# Designing a nanobody against a Bacillus acyl carrier protein

Target, acyl carrier protein from Bacillus: MEDSLSKAVLDIISSFDGVNIGSEQVDFNKQLINYGVDSITFIKIIVKIENEFKIEIDDSVLNQNSLSTIQNIVKYLKNNVHEGRI

Starting nanobody, numbered sequentially along the chain: QVQLQESGGGLVQAGGSLRLSCAASAAISSFSFVGWYRQAPGKERAAAAAATGGGLAAAADSVKGRFTISRDNAKNTVYLQMNSLKPEDTAVYYCAAVRAGGGYTEYWGQGTQVTVSS

The predicted pose of the binder on its target:
Amino acid sequence: MEDSLSKAVLDIISSFDGVNIGSEQVDFNKQLINYGVDSITFIKIIVKIENEFKIEIDDSVLNQNSLSTIQNIVKYLKNNVHEGRI
Amino acid sequence: QVQLQESGGGLVQAGGSLRLSCAASAAISSFSFVGWYRQAPGKERAAAAAATGGGLAAAADSVKGRFTISRDNAKNTVYLQMNSLKPEDTAVYYCAAVRAGGGYTEYWGQGTQVTVSS
């Protein structure tokens, strides 16, 4: 469950230029800005997630503090993509 | 298959303002992403401002507080309002967009020149 979703999220985030997720031992609780995700790259990540998972993320969740780590994004998706599909 | 066309560029004095427009051949309500990029002489193209389809917007640090991205669905147009312009803002400005549900393929305009004189 979490492994396939976590891998999908990591693949999306790492696909953008300037993002520095590199090692096998990724810290899911590290702030995205410390991986090189600036505010515009964050917008691109959100857009790609929305397109891939066919969802629209509410404005209240798009607060950068709410989705500021890989773990926060994975947890959001577990709770908000159709139950039983993940 | 989506055509984007920029306009509104030109010559402006430092401290001045310009508003760039980006007209789209498809309804802009169908875009999950809109963005403005710029390429200064001798430099790589860089993002200046972007927004999601839901309205979350951001600007690059170098233009934060000076540049604002917006859209008008009725006019089918994306805008970049540029205030407090500096000579280092001189560049070709490009509009880009991604359609909802279509993967992450960016469509691009042909660019409009902005020149800021000191």

All structures and effects on binding here are computed predictions, not measurements.

## 1. A57→M

Problem: A colleague expects A57→M to bind more poorly than the parent sequence, our best design so far. Do the predictions agree?

Solution: No, predicted binding is comparable. Alanine and methionine at this CDR2 position both merely graze target I43. Binder A58 gains packing on target I40 and I43, without evident benefit. The parent sequence stays.

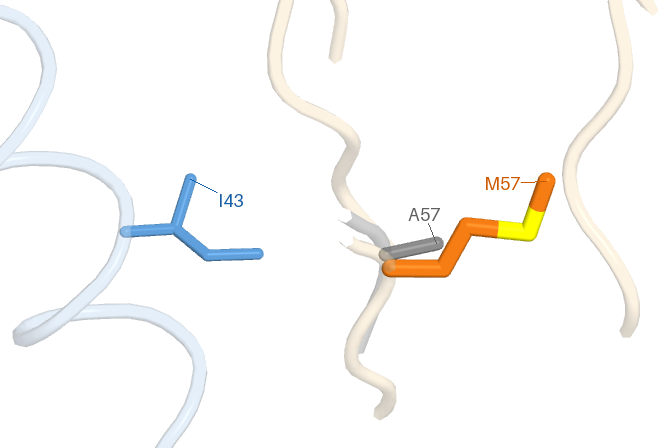
A57→M near target I43, with the old side chain gray, the new one orange and target residues blue. Throughout, dashed lines are the polar contacts of just the one model drawn; a bond that most other predictions lack is treated as absent in the text.

## 2. G101→N/Y104→I

Problem: Does G101→N/Y104→I strengthen predicted binding?

Solution: No, it becomes far weaker, and the variant has no reliable pose. In the parent's CDR3, the G101 backbone hydrogen-bonds to target N51, while Y104 rests against target F16, V47 and K48. Losing glycine's flexibility, the aromatic ring, or both could be responsible.

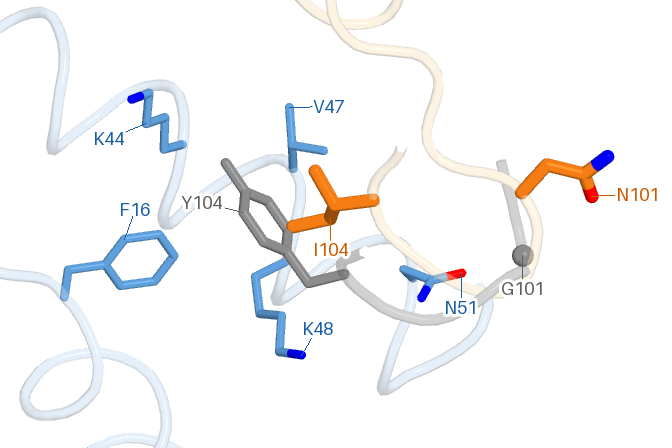
G101→N/Y104→I with target F16, V47, K48 and N51.

## 3. L56→I/A100→Q

Problem: Which is predicted to bind more tightly, L56→I/A100→Q or the parent sequence?

Solution: Neither; they look equivalent. In CDR2, isoleucine keeps leucine's contact with target L62 but trades I43 for D59. In CDR3, Q100 only brushes target N51 and E56. Neither edit is kept.

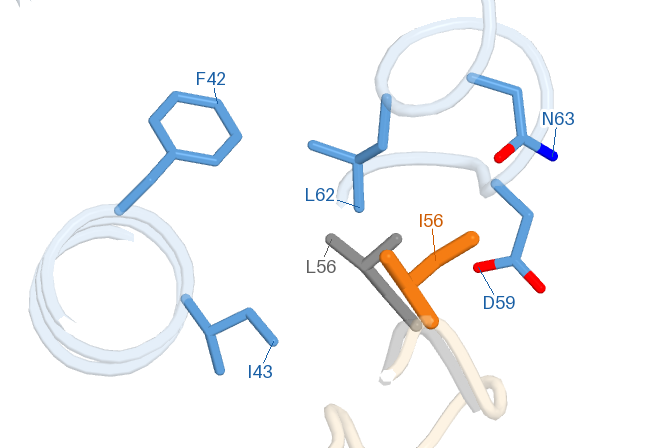
L56→I with target I43, D59 and L62.

## 4. A50→Y

Problem: Say what A50→Y does to the modelled interaction.

Solution: It loosens it drastically, leaving no dependable binding mode. This CDR2 alanine lightly touches target I40 and I43, and there is probably too little room against that helix for a tyrosine ring.

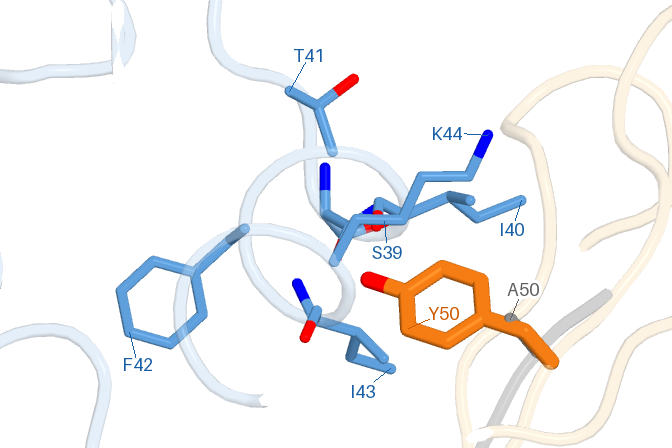
A50→Y, laid onto the earlier design's pose, beside target I40 and I43.

## 5. A59→I

Problem: Does A59→I do anything to predicted binding at all?

Solution: Not really. Like alanine, isoleucine at this CDR2 position only skims target S39 and I40. Binder A58 and V98 gain packing while L56 loses some, and the parent sequence stands.

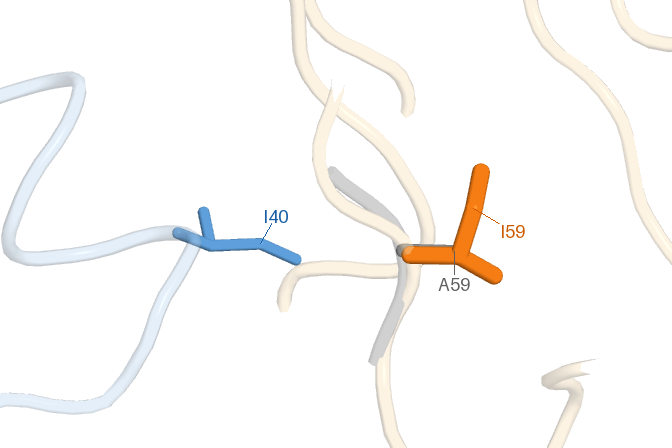
A59→I near target I40.

## 6. A51→L/G54→R

Problem: What does A51→L/G54→R do to the computed strength of the complex?

Solution: Nothing notable. In CDR2, position 51 loses its faint contact with target I43. Where G54 hardly reached target D59, arginine forms salt bridges with E50 and D59, lies against E56 and hydrogen-bonds to the I57 backbone. Positive charge suits this acidic patch, yet the pair brings no gain, which the contacts do not explain. It is set aside.

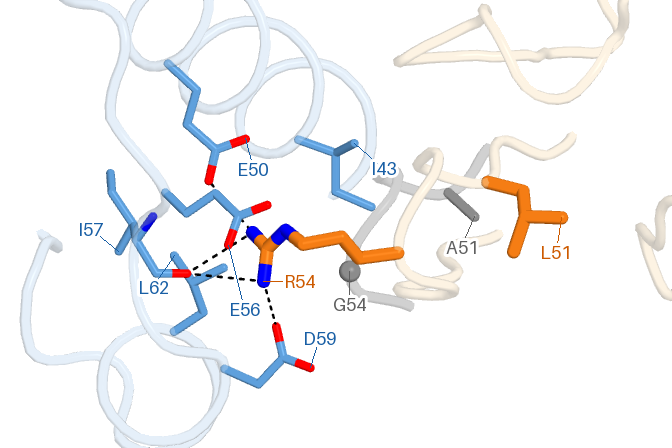
A51→L/G54→R with target I43, E50, E56, I57 and D59.

## 7. S32→R/V98→P

Problem: My colleague thinks S32→R/V98→P binds more poorly than the parent sequence. Is that the prediction?

Solution: Yes, by a wide margin, and no convincing pose emerges. S32 in CDR1 and V98 in CDR3 both sit lightly against target N51, with S32 also near V47. Arginine may crowd this spot, or proline may distort CDR3.

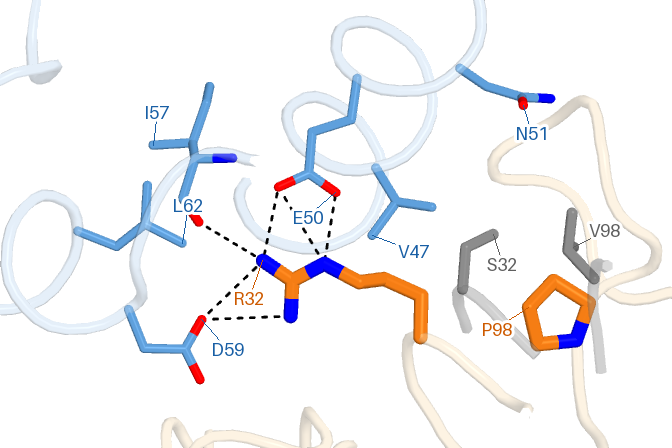
S32→R/V98→P with target V47, E50 and N51.

## 8. A51→G/G54→F

Problem: Is A51→G/G54→F expected to strengthen binding?

Solution: No, predicted binding gets weaker. The new residues graze target I43 and D59 just as the old ones did, while binder T52 loses its packing on I43. A hydrophobic ring offers little to an acidic patch, and glycine at 51 may loosen CDR2; either could contribute.

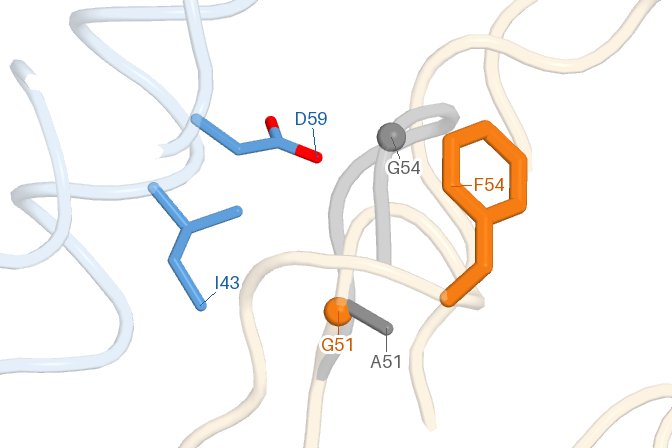
A51→G/G54→F near target I43 and D59, with the old binder laid onto the new pose.

## 9. G101→P

Problem: Compare G101→P with the parent sequence: which binds more tightly in the model?

Solution: The parent sequence does. Proline lacks an amide hydrogen and restricts the backbone, and glycine's hydrogen bond to target N51 disappears. Binder R99 also loses its bond to N51, and Y104 slips off target F16 and V47, suggesting that the whole loop is disturbed.

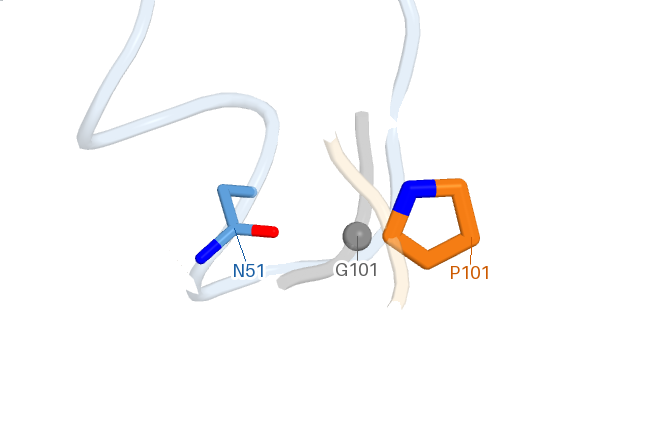
G101→P beside target N51.

## 10. S32→N/Y104→F

Problem: Say what S32→N/Y104→F does to the predicted interaction.

Solution: It tightens it. Serine barely reached the target, whereas asparagine's amide hydrogen-bonds to target E50 and N51. F104 keeps tyrosine's contacts with target F16, V47 and K48 and adds K44, whose long carbon chain suits a nonpolar ring. Either edit may be helping, and both enter the parent sequence.

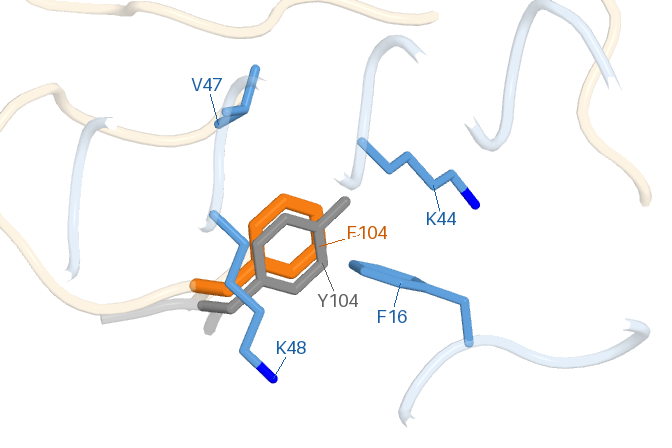
Y104→F with target F16, K44, V47 and K48.

## 11. N32→F/A51→L

Problem: Does N32→F/A51→L change predicted binding at all?

Solution: Yes, it weakens it severely, and the pose becomes uncertain. Phenylalanine adds bulk and cannot make asparagine's hydrogen bonds to target E50 and N51. A51→L, near target I43, was tolerated in variant 6, so suspicion falls mainly on F32.

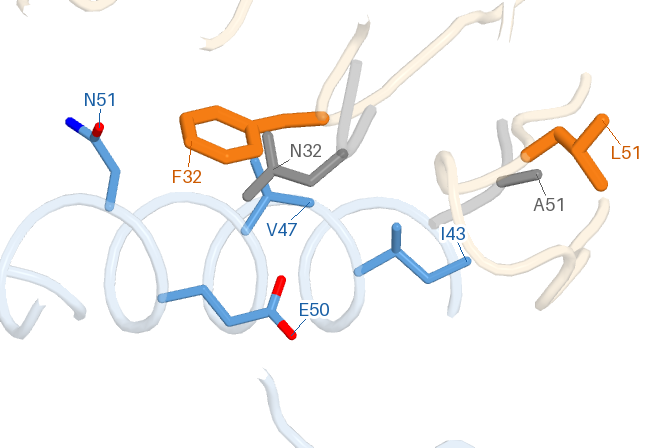
N32→F/A51→L with target I43, E50 and N51.

## 12. T52→K

Problem: What does T52→K do to the modelled strength of the complex?

Solution: It strengthens it. This CDR2 threonine packed only against target I43. Lysine stretches along target I46, V47, E50 and L62, forms a salt bridge with E50 and hydrogen-bonds to the I57 backbone. A greasy stem with a charged tip appears to match both parts of this site. K52 joins the parent sequence.

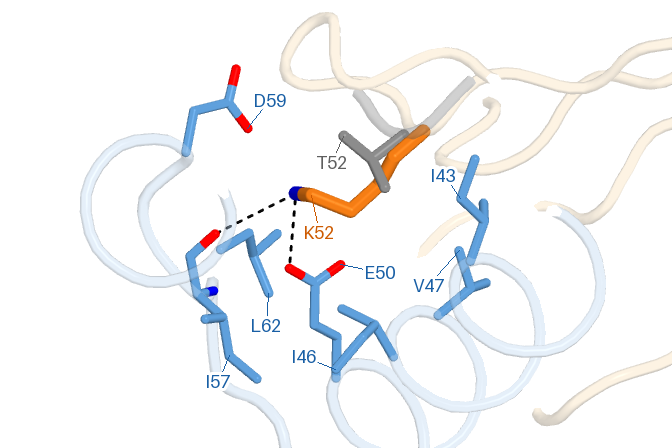
T52→K with target I46, V47, E50, I57 and L62.

## 13. N32→L/K52→F

Problem: Would you expect N32→L/K52→F to bind more poorly than the parent sequence, as my colleague does?

Solution: Yes, predicted binding is far weaker, with no trustworthy pose. Two hydrophobic side chains replace the polar partners of target E50, forfeiting its salt bridge and the hydrogen bonds to E50, N51 and I57. The damage cannot be divided between the edits.

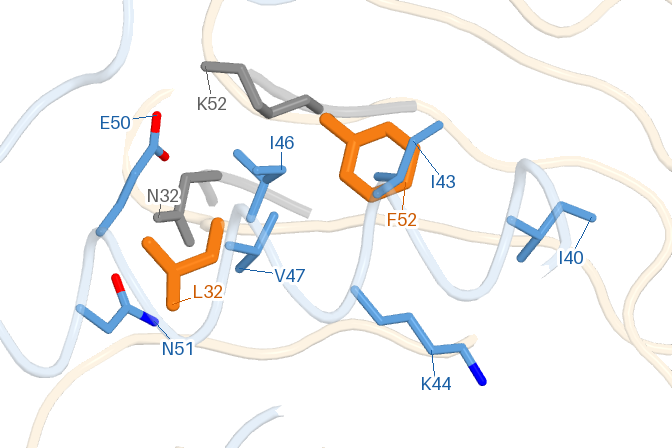
N32→L/K52→F, laid onto the earlier design's pose, with target I46, V47, E50 and N51.

## 14. N32→G/K52→T

Problem: Does N32→G/K52→T strengthen computed binding?

Solution: No, it gets weaker. G32 only brushes target V47, giving up the bonds to E50 and N51. T52 returns to target I43 and loses the salt bridge. Reversing the gain of variant 12 plausibly accounts for some of the decline.

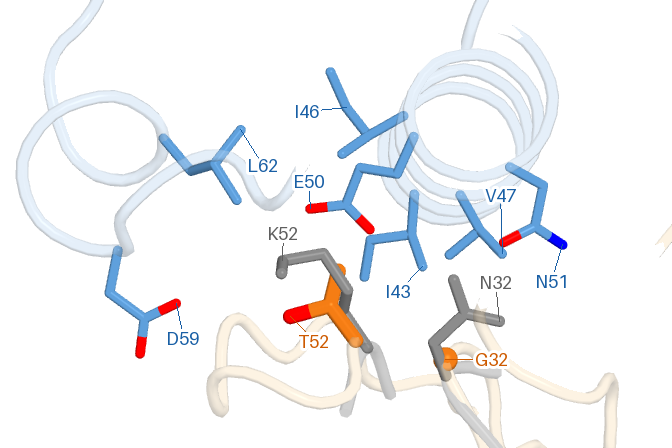
N32→G/K52→T with target I43, V47, E50 and N51.

## 15. K52→W

Problem: Between K52→W and the parent sequence, which is the tighter predicted binder?

Solution: The parent sequence, by far; the variant finds no clear pose. Tryptophan cannot pair its way into lysine's salt bridge with target E50. Since uncharged threonine still allows a pose, the ring's bulk near target I46 and L62 probably matters too.

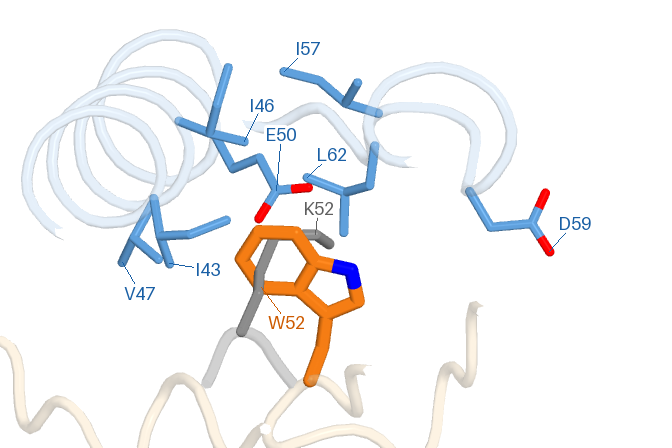
K52→W with target I46, E50, I57 and L62.

## 16. L56→K

Problem: Say what L56→K does to the modelled interaction.

Solution: Nothing notable; the interaction holds. Lysine preserves leucine's packing on target I43 and L62, adding a hydrogen bond to N63 and a backbone one to D59. These may simply replace bonds to water. Leucine stays.

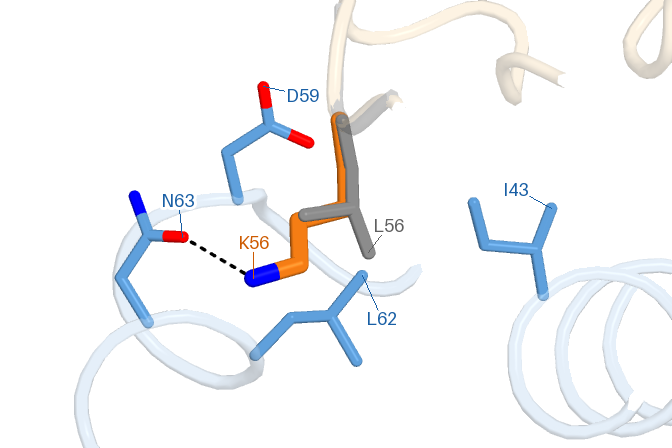
L56→K with target I43, D59, L62 and N63.

## 17. N32→G/V98→H

Problem: Does N32→G/V98→H do anything to predicted binding?

Solution: Yes, it weakens it greatly. G32 again drops the bonds to target E50 and N51, and H98 loses valine's light contact with V47 and N51. Binder R99 and G103 release N51, and F104 leaves target K44. Those CDR3 losses are absent from variant 14, which also has G32, so histidine may be displacing the loop.

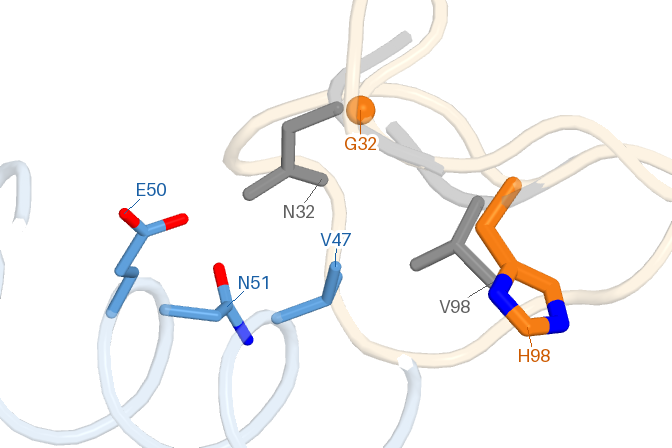
N32→G/V98→H with target V47, E50 and N51.

## 18. N32→G/L56→Y

Problem: What does N32→G/L56→Y do to the predicted strength of the complex?

Solution: It strengthens it, although G32 loses the bonds to target E50 and N51. Tyrosine's broad ring extends leucine's packing from target I43 and L62 to F42 and N63, and its backbone hydrogen-bonds to D59. Binder G101 gains a backbone bond to target K54, and E106 a salt bridge with target K44. Tyrosine is a plausible contributor, but neither edit is tested alone. Both enter the parent sequence.

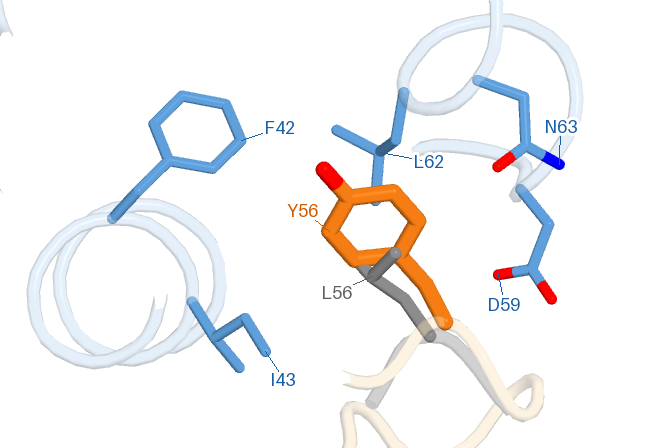
L56→Y with target F42, I43, D59, L62 and N63.

## 19. G101→T/E106→D

Problem: My colleague suspects that G101→T/E106→D binds more poorly than the parent sequence. What is your prediction?

Solution: Much weaker binding is indeed predicted. D106 in CDR3 retains the salt bridge with target K44, but T101 loses glycine's backbone bonds to target N51 and K54. Binder R99 and G103 also release N51, and Y37 loses its bond to K44. The resemblance to G101→P points toward threonine, though the shorter aspartate may contribute.

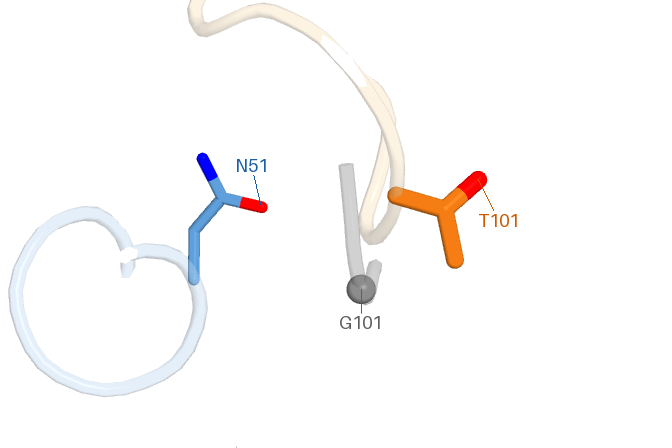
G101→T beside target N51.

## What this target wants

The best design comes from variant 18. It carries S32→G/T52→K/L56→Y/Y104→F and is predicted to bind far better than the start, with a confidently modelled interface.

Final sequence: QVQLQESGGGLVQAGGSLRLSCAASAAISSFGFVGWYRQAPGKERAAAAAAKGGGYAAAADSVKGRFTISRDNAKNTVYLQMNSLKPEDTAVYYCAAVRAGGGFTEYWGQGTQVTVSS

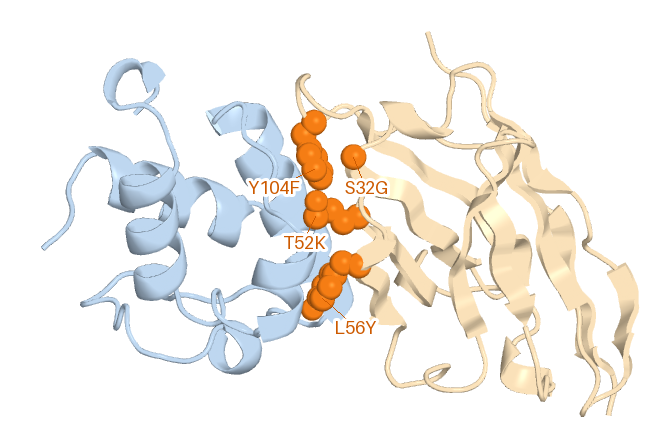
The final complex, with the target pale blue, the binder pale orange and side chains that differ from the start as orange spheres.

The predictions favor aromatic cover for the target's helical face: binder F33 over I43, K44 and V47, Y56 over F42, I43, L62 and N63, and F104 over F16, K44, V47 and K48. Small binder residues A47, A50 and A58 fit against target S39 and I40.

They also favor well-placed polar partners. Lysine at binder position 52, the one edit that helps on its own, pairs with target E50, while binder Y37 and E106 hold target K44. The CDR3 backbone at R99, G101 and G103 grips target N51, and every variant replacing G101 fares worse.

The predictions argue against large rings at binder positions 50 and 52 and, less certainly, against bulky residues at 32 or replacing V98. Extra polar contacts alone, as with R54 or K56, do not guarantee a predicted gain.